User: The target is ComF operon protein 2 from bacterium 1XD42-8, possibly just one domain of it. Where does my nanobody sit on it?

Target sequence: MRPYRNVMELLVEQQLDAMAPTLHCCMCPICRNDVIAYALNQLPPHYVVSDQGELYLKVMALDSQPATDLITAITLAVRVVSAKPRHPAQPPLTPPQAAFASDLPPTI

Starting nanobody: QVQLVESGGGLVQAEGSLRLSCLVSGDIDVLLNIGWYRQAPGKQREFVARIYLFGQTEYADSVRGRFTISKDNSKKTLYLQMGSLQPEDTAVYYCRLNDYESYWGQGTQVTVSS

This is the structural model for those sequences.
Amino acid sequence: MRPYRNVMELLVEQQLDAMAPTLHCCMCPICRNDVIAYALNQLPPHYVVSDQGELYLKVMALDSQPATDLITAITLAVRVVSAKPRHPAQPPLTPPQAAFASDLPPTI
Amino acid sequence: QVQLVESGGGLVQAEGSLRLSCLVSGDIDVLLNIGWYRQAPGKQREFVARIYLFGQTEYADSVRGRFTISKDNSKKTLYLQMGSLQPEDTAVYYCRLNDYESYWGQGTQVTVSS
């Protein structure tokens, strides 16, 4: 168990992975990390020190407004990263169908 | 490219007020996580205030209640309203925009005389 953590990291990762099948963008490890970092910087952090605190914040994130803000931050991040990807030339115009949408998320 | 230009600094007497502006230009349509930092002579740069994408604000304890951060997305401009200024507020004030890379302005000098 980590002594402290920002719950928003988990929420952004989970939400991005849920959105990925409908996004037309590169989800290679480089682009995925850039999207996550960009989105996290737009949202206030929510640090916890206990599993009870983490559970409380996960439950609160089910409300419509926090969920909408999360999706909006990720959508903006995807647009920004997709316009200027950091990986080598020849990125796909859309994510590879099977490479990052397998049964397991990409390794970071 | 994103560029930040601060303005509005100057010399003001103690208990006075100033309003700083930071104009953001370049490949950006909406103000992101953006804020103010300051550096007094011989000191490390310190956080003053920030405003997140959706409007949440944070302030350093030393300025809470005296300074107000705000933004105008249509003008791509960040503001810092500084009230009840004291000599210890004397510093170069910098604008910082935080995406996954940090962008800094060149700074604007604020000098508070006693």
């Amino acid at each position: 168990m980590r002594p402290y953590r920002n719950v928003m990291e988990l929420l952004v990762e989970q939400q991005l992975d849920a959105m990925a099948p409908t996004l037309h963008c590169c989800m290679c490890p480089i682009c995925r990390n850039d999207v996550i970092a960009y989105a996290l910087n737009q949202l206030p952090p929510h640090y916890v020190v206990s599993d009870q605190g983490e559970l409380y914040l996960k439950v609160m994130a089910l409300d419509s407004q926090p969920a909408t803000d999360l999706i909006t931050a990720i959508t903006l991040a995807v647009r920004v990263v997709s316009a200027k990807p950091r990986h080598p030339a020849q990125p796909p115009l859309t994510p590879p169908q099977a490479a990052f949408a397998s049964d397991l998320p990409p390794t970071i | 490219q994103v560029q930040l230009v601060e303005s509005g600094g100057g010399l003001v007497q103690a208990e006075g007020s100033l309003r700083l502006s930071c104009l953001v230009s370049g490949d950006i349509d909406v103000l992101l996580n953006i804020g103010w930092y300051r550096q007094a002579p011989g000191k490390q740069r310190e956080f003053v205030a920030r405003i997140y994408l959706f409007g949440q604000t944070e302030y350093a304890d030393s300025v809470r209640g005296r300074f107000t951060i705000s933004k105008d997305n249509s003008k791509k401009t960040l503001y810092l309203q500084m009230g009840s200024l004291q000599p210890e507020d004397t510093a170069v004030y910098y604008c910082r925009l935080n995406d996954y890379e940090s962008y800094w302005g060149q700074g604007t000098q604020v000098t508070v005389s006693s």

Reply: It is modelled against a helix carrying the target's Tyr38, Asn41 and Gln42, the following loop at Leu43 and Pro44, and another helix around Asp69 and Thr72. Numbering runs sequentially along each chain, with no antibody scheme. All structures and changes in binding here are computed, not measured.

User: Say what D99L does to the interaction with the target.

Reply: Asp99, in the binder's CDR3, rests against the target's Tyr38, and its backbone hydrogen-bonds to Asn41. The mutation is predicted to loosen the interaction. No reliable pose emerges, but this position may prefer an acidic side chain.

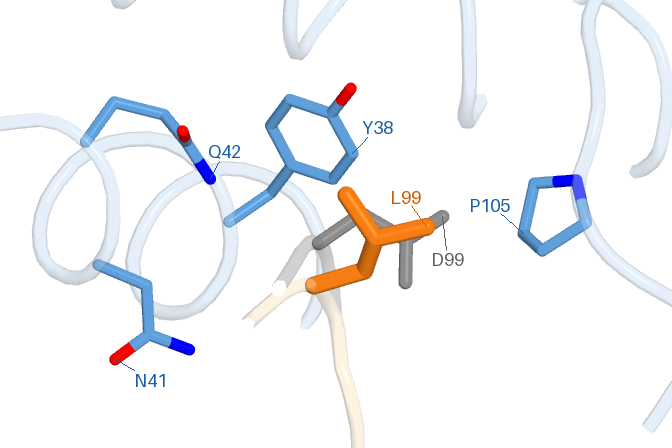
D99L near target Tyr38, Asn41 and Gln42, with the old side chain gray, the new one orange and target residues blue. Dashes in these pictures mark polar contacts in a single prediction; a bond that most other predictions lack is treated as absent in the text.

User: True or false: D99Y strengthens predicted binding.

Reply: This replaces the same aspartate beside target Tyr38 and Asn41. False; predicted binding gets weaker, and the pose is uncertain. An aromatic ring apparently cannot stand in for the acid either.

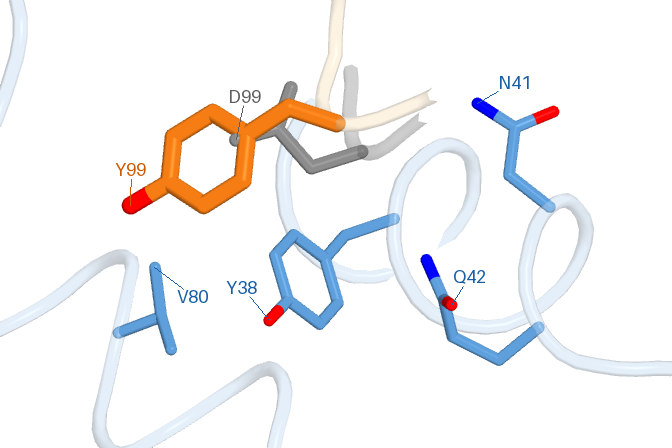
D99Y beside target Tyr38, Asn41 and Gln42.

User: I'm thinking about V30A for the binder. Worth it?

Reply: Val30, in CDR1, only grazes the target's Leu76. Probably not; binding is predicted to fall. There is no dependable pose, and so faint a contact does not explain the loss.

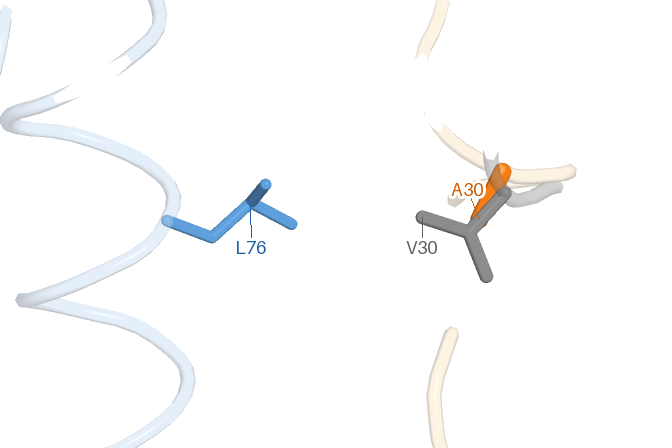
V30A with target Leu76.

User: What about D29S with L32D: a help, a hindrance, or neither?

Reply: In CDR1, Asp29 forms a salt bridge with target Arg79, and Leu32 lies against target Tyr38 and Gln42. The pair is a predicted hindrance, with no clear placement. Losing the bridge could hurt, as could putting a charge where leucine packed.

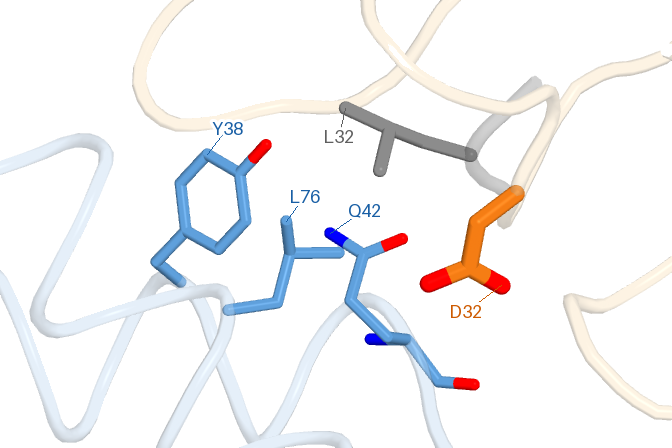
L32D, one of the two mutations, with target Tyr38, Gln42 and Leu76.

User: Is the D27W variant predicted to bind more tightly than the best design so far?

Reply: Asp27, in CDR1, has no consistent target partner in the starting design. No, the variant is expected to bind less tightly. Its pose is unresolved, and the contacts offer no explanation.

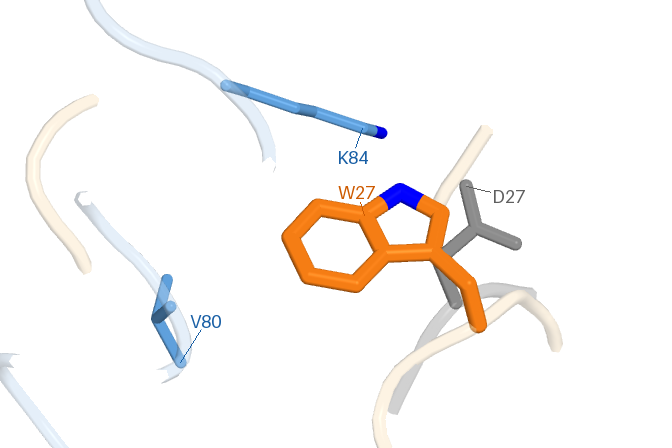
D27W near target Val80 and Lys84.

User: Say what N33L does to the interaction.

Reply: Asn33, in CDR1, hydrogen-bonds to the backbone of target Asn41, and both touches target Gln42 and bonds to it through its own backbone. The modelled interaction loosens, leaving no trustworthy pose. Leucine's side chain cannot form hydrogen bonds, which is the likely cost.

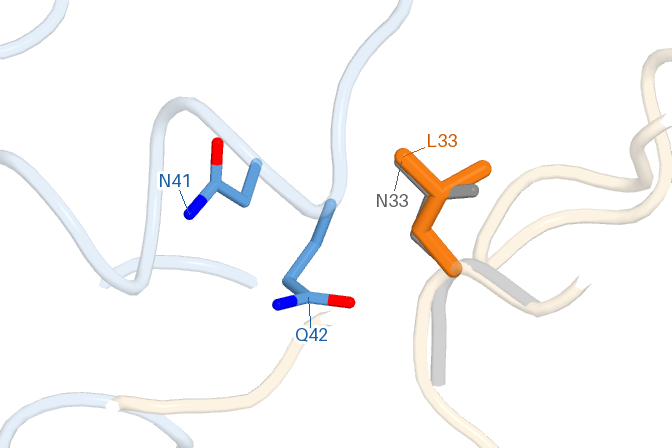
N33L beside target Asn41 and Gln42.

User: True or false: L53G with F54L is expected to strengthen binding.

Reply: In CDR2, Leu53 meets target Gln42, while Phe54 sits against target Leu43, Asp69 and Thr72. False; computed binding weakens, and the placement is unclear. Smaller side chains may fill the site less well, and glycine may slacken the loop, but the effects cannot be separated.

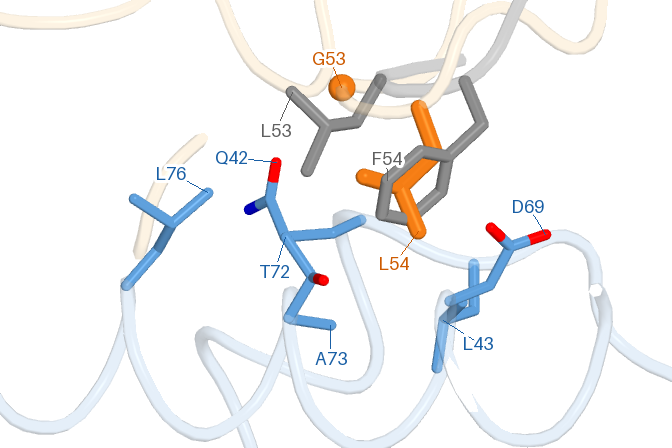
L53G and F54L among target Gln42, Leu43, Asp69 and Thr72.

User: Is L32A worth making?

Reply: It trims the binder's leucine that leans on target Tyr38 and Gln42. Probably not; a drop in binding is predicted, without a settled pose. Alanine is probably too short to cover that surface. The starting nanobody remains the best design so far.

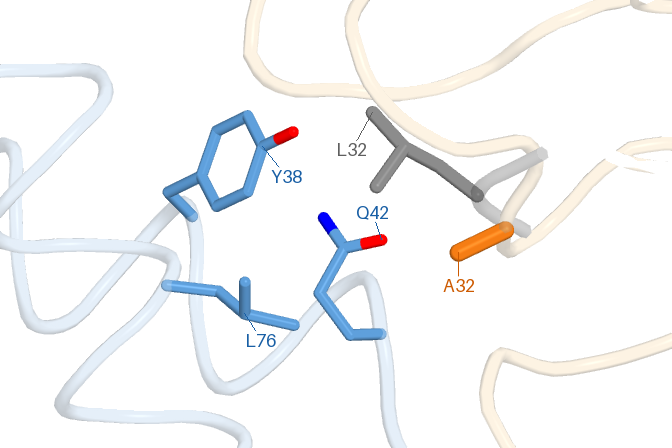
L32A with target Tyr38, Gln42 and Leu76.

User: Your verdict on L32I: a help, a hindrance, or neither?

Reply: This swaps that same leucine, against target Tyr38 and Gln42, for its isomer. A help, by prediction, so L32I is carried forward. Ile32 keeps both partners, while binder Asn33 gains packing against target Asn41, and binder Tyr100 against target Ala37. Branching closer to the backbone may seat the neighbouring residues better while preserving hydrophobic bulk.

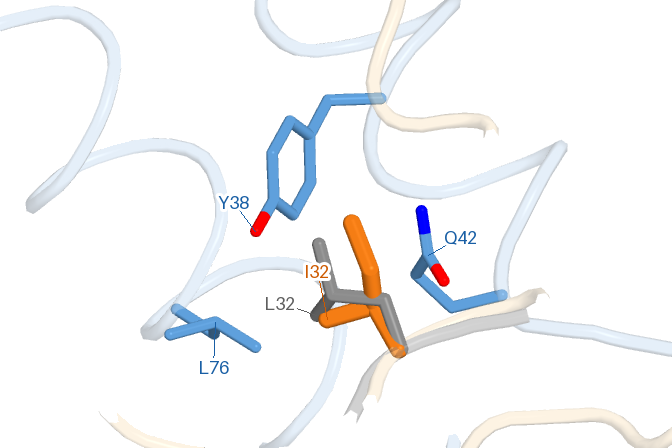
L32I with target Tyr38, Gln42 and Leu76.

User: Is the variant with Y52W and F54W expected to bind more tightly than the best design so far?

Reply: In CDR2, Tyr52 now lies along target Gln42, Leu43 and Pro44, and Phe54 against target Leu43, Asp69, Thr72 and Ala73. No, predicted binding is far weaker, with no credible pose. Tryptophan may be too bulky at one or both positions.

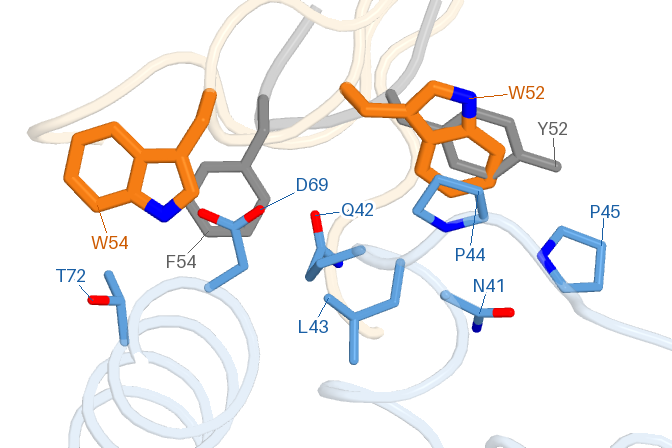
Y52W and F54W near target Gln42, Leu43, Pro44, Asp69 and Thr72.

User: Say what Y100L does to the interaction.

Reply: Tyr100, in CDR3, contacts target Asp34, Ala37 and Tyr38. Nothing notable happens; the predicted interaction holds. Leu100 reaches the same residues, suggesting the ring is dispensable, although binder Asn33 loses its packing against target Asn41. The best design so far keeps tyrosine.

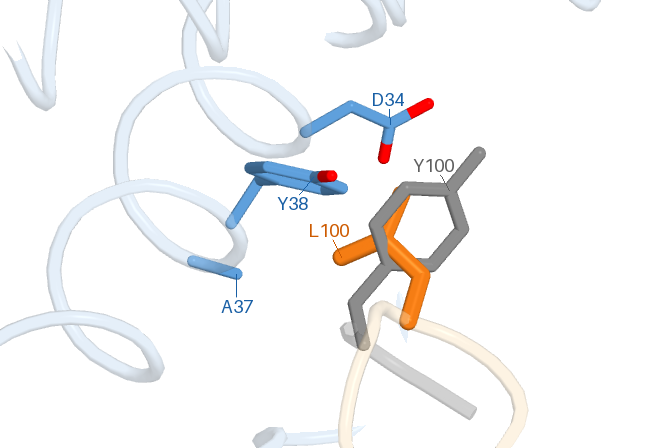
Y100L beside target Asp34, Ala37 and Tyr38.

User: True or false: E101W strengthens computed binding.

Reply: Glu101, in CDR3, just brushes target Arg86. False; binding is expected to weaken. Trp101 does lie against that arginine, but the pose shifts and binder Tyr100 loses target Ala37. The displacement, or the loss of a negative charge near arginine, may outweigh the new contact.

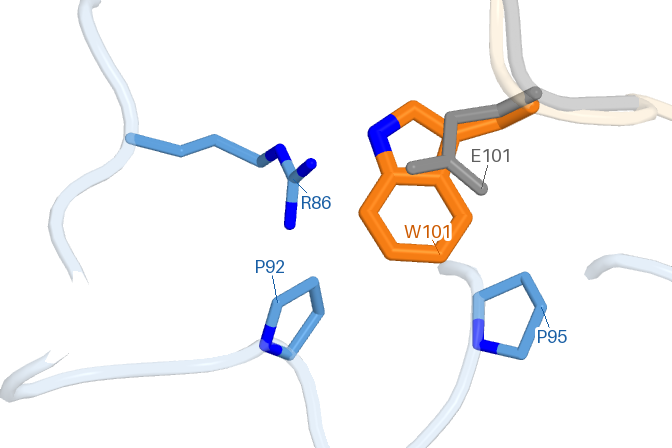
E101W with target Arg86, Pro92 and Pro95.

User: I'm thinking about L53Q. Worth it?

Reply: Leu53, in CDR2, rests on target Gln42. Probably, yes; a gain in binding is predicted, and L53Q joins L32I. Gln53 keeps the contact and adds a backbone-to-backbone hydrogen bond with Gln42. Binder Val30 and Ile32 gain packing against target Leu76 and Asn41, respectively. In exchange, binder Asn33 and Asn98 lose their backbone bonds to target Gln42, and Asn98 eases off Asn41. Since the new bond uses main-chain atoms, glutamine probably helps by changing how the loop sits.

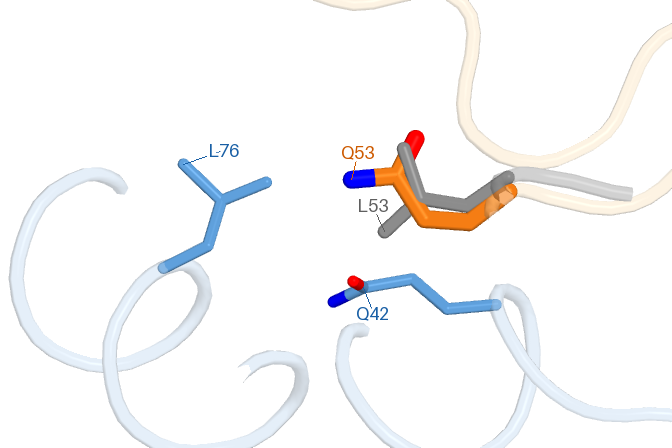
L53Q with target Gln42 and Leu76.

User: Is F54M a help, a hindrance, or neither?

Reply: The binder's Phe54 nestles among target Leu43, Asp69, Thr72 and Ala73. A large hindrance is predicted. Met54 keeps the helix contacts but misses Leu43, and binder Gln53 loses its backbone bond to target Gln42. A rigid phenyl ring seems to bridge the target's loop and helix better than an aliphatic chain does.

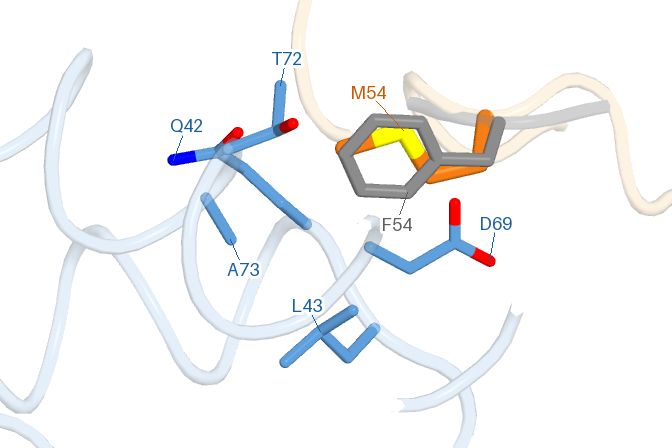
F54M among target Leu43, Asp69, Thr72 and Ala73.

User: Is the variant with Y52K and Q53Y predicted to bind more tightly than the best design so far?

Reply: Binder Tyr52 covers target Gln42, Leu43 and Pro44, while binder Gln53 touches Gln42 and bonds to its backbone. No, far less tightly, according to the prediction, and the pose is undetermined. Losing the ring at 52 or crowding position 53 could each disrupt CDR2.

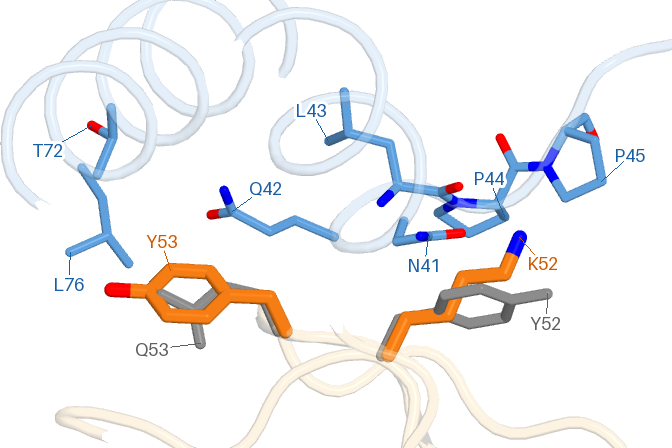
Y52K and Q53Y near target Gln42, Leu43, Pro44 and Leu76.

User: Say what N98L does to the interaction.

Reply: Asn98, in CDR3, now only skims target Asn41. The computed interaction is essentially unchanged, so the mutation is not kept. Leu98 makes fuller contact with Asn41, but that apparently adds little.

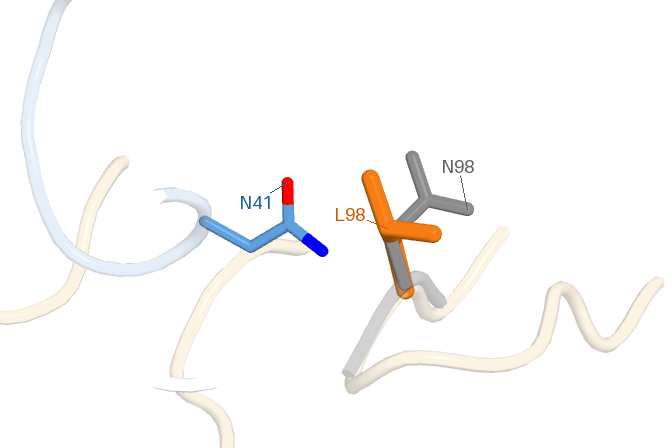
N98L beside target Asn41.

User: True or false: D99E with Y100L strengthens modelled binding.

Reply: Binder Asp99 touches target Tyr38 and bonds through its backbone to Asn41; binder Tyr100 now meets target Tyr38, Val81 and Arg86. True, predicted binding improves, and both mutations are carried forward. Glu99 keeps aspartate's contacts and adds a hydrogen bond to Tyr38. Leu100 settles against target Asp34, Ala37 and Tyr38, while binder Ile32 loses target Asn41. Glutamate's longer reach is a plausible cause, since Y100L alone was neutral, but that was in an earlier design, so the gain belongs to the pair.

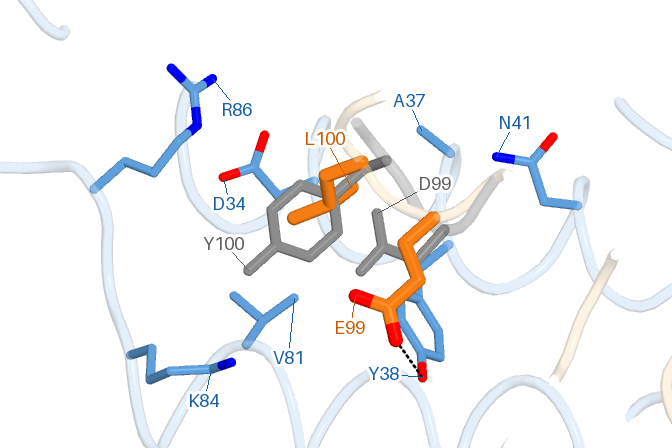
D99E and Y100L with target Asp34, Ala37, Tyr38 and Asn41.

User: Would Y52H be worth it?

Reply: The binder's Tyr52 still spans target Gln42, Leu43 and Pro44. Probably not; binding is predicted to fall sharply, with no reliable pose. Histidine's smaller, more polar ring may cover this stretch poorly. Together with the tryptophan and lysine variants, this suggests a close fit for tyrosine.

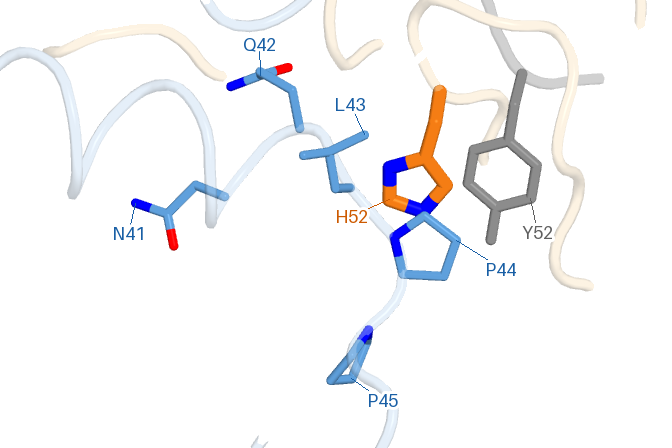
Y52H near target Gln42, Leu43 and Pro44.

User: And N98D with L100K: a help, a hindrance, or neither?

Reply: Binder Asn98 hardly reaches target Asn41, and binder Leu100 lies on target Asp34, Ala37 and Tyr38. A hindrance is expected. Asp98 remains marginal, Lys100 keeps Asp34 and Tyr38 but loses Ala37, and binder Glu99 no longer hydrogen-bonds to Tyr38. Lysine may suit this patch less well, or a neighbouring acid may repel Glu99; either could be responsible.

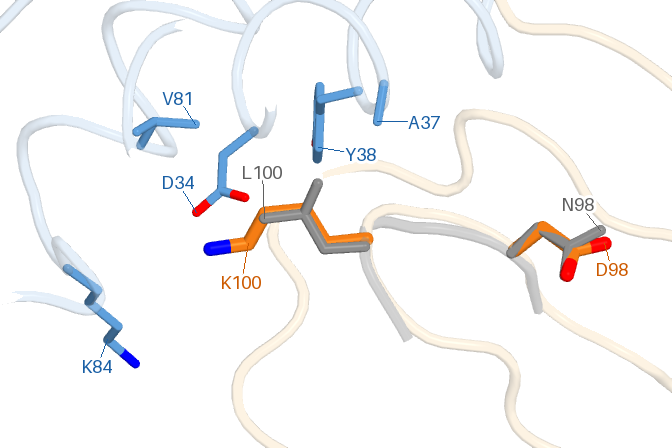
N98D and L100K with target Asp34, Ala37 and Tyr38.

User: Which design comes out best overall?

Reply: The one carrying L32I, L53Q, D99E and Y100L. It is predicted to bind far better than the start, and its interface is modelled with confidence.

Final nanobody: QVQLVESGGGLVQAEGSLRLSCLVSGDIDVLINIGWYRQAPGKQREFVARIYQFGQTEYADSVRGRFTISKDNSKKTLYLQMGSLQPEDTAVYYCRLNELESYWGQGTQVTVSS

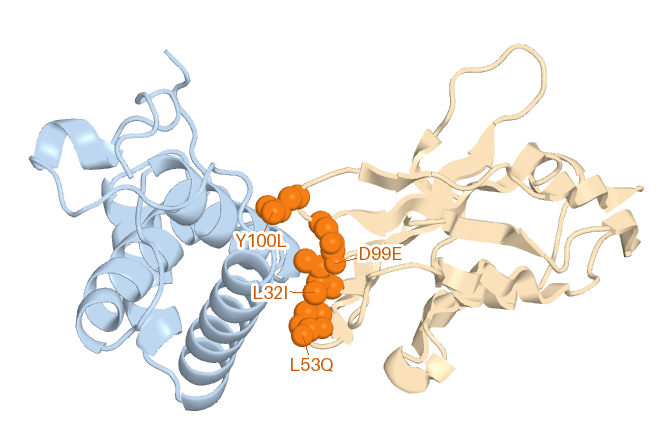
The whole final complex, with the target pale blue, the binder pale orange and the side chains changed by L32I, L53Q, D99E and Y100L as orange spheres.

User: What does this target want from a binder?

Reply: The predictions most strongly favor two aromatics in CDR2: Tyr52 over target Gln42, Leu43 and Pro44, and Phe54 between target Leu43 and the helix bearing Asp69, Thr72 and Ala73. Every large predicted loss involves replacing at least one of them. Between them, glutamine is favored at 53, where its backbone bonds to target Gln42.

Around target Tyr38 and Asn41, they favor a medium-sized hydrophobic side chain at binder position 32, preferably isoleucine, a hydrogen-bonding asparagine at 33, and Glu99 paired with Leu100. Positions 98 and 100 are more forgiving, each accepting leucine with little predicted change.

They argue against shrinking binder residues 30 or 32, putting leucine or tyrosine at 99, charging 98 and 100 together with aspartate and lysine, or placing tryptophan at 101 or at 27, whose aspartate forms a salt bridge with target Lys84 in the final model. Overall, they favor modest changes in shape and reach that preserve the aromatic contacts.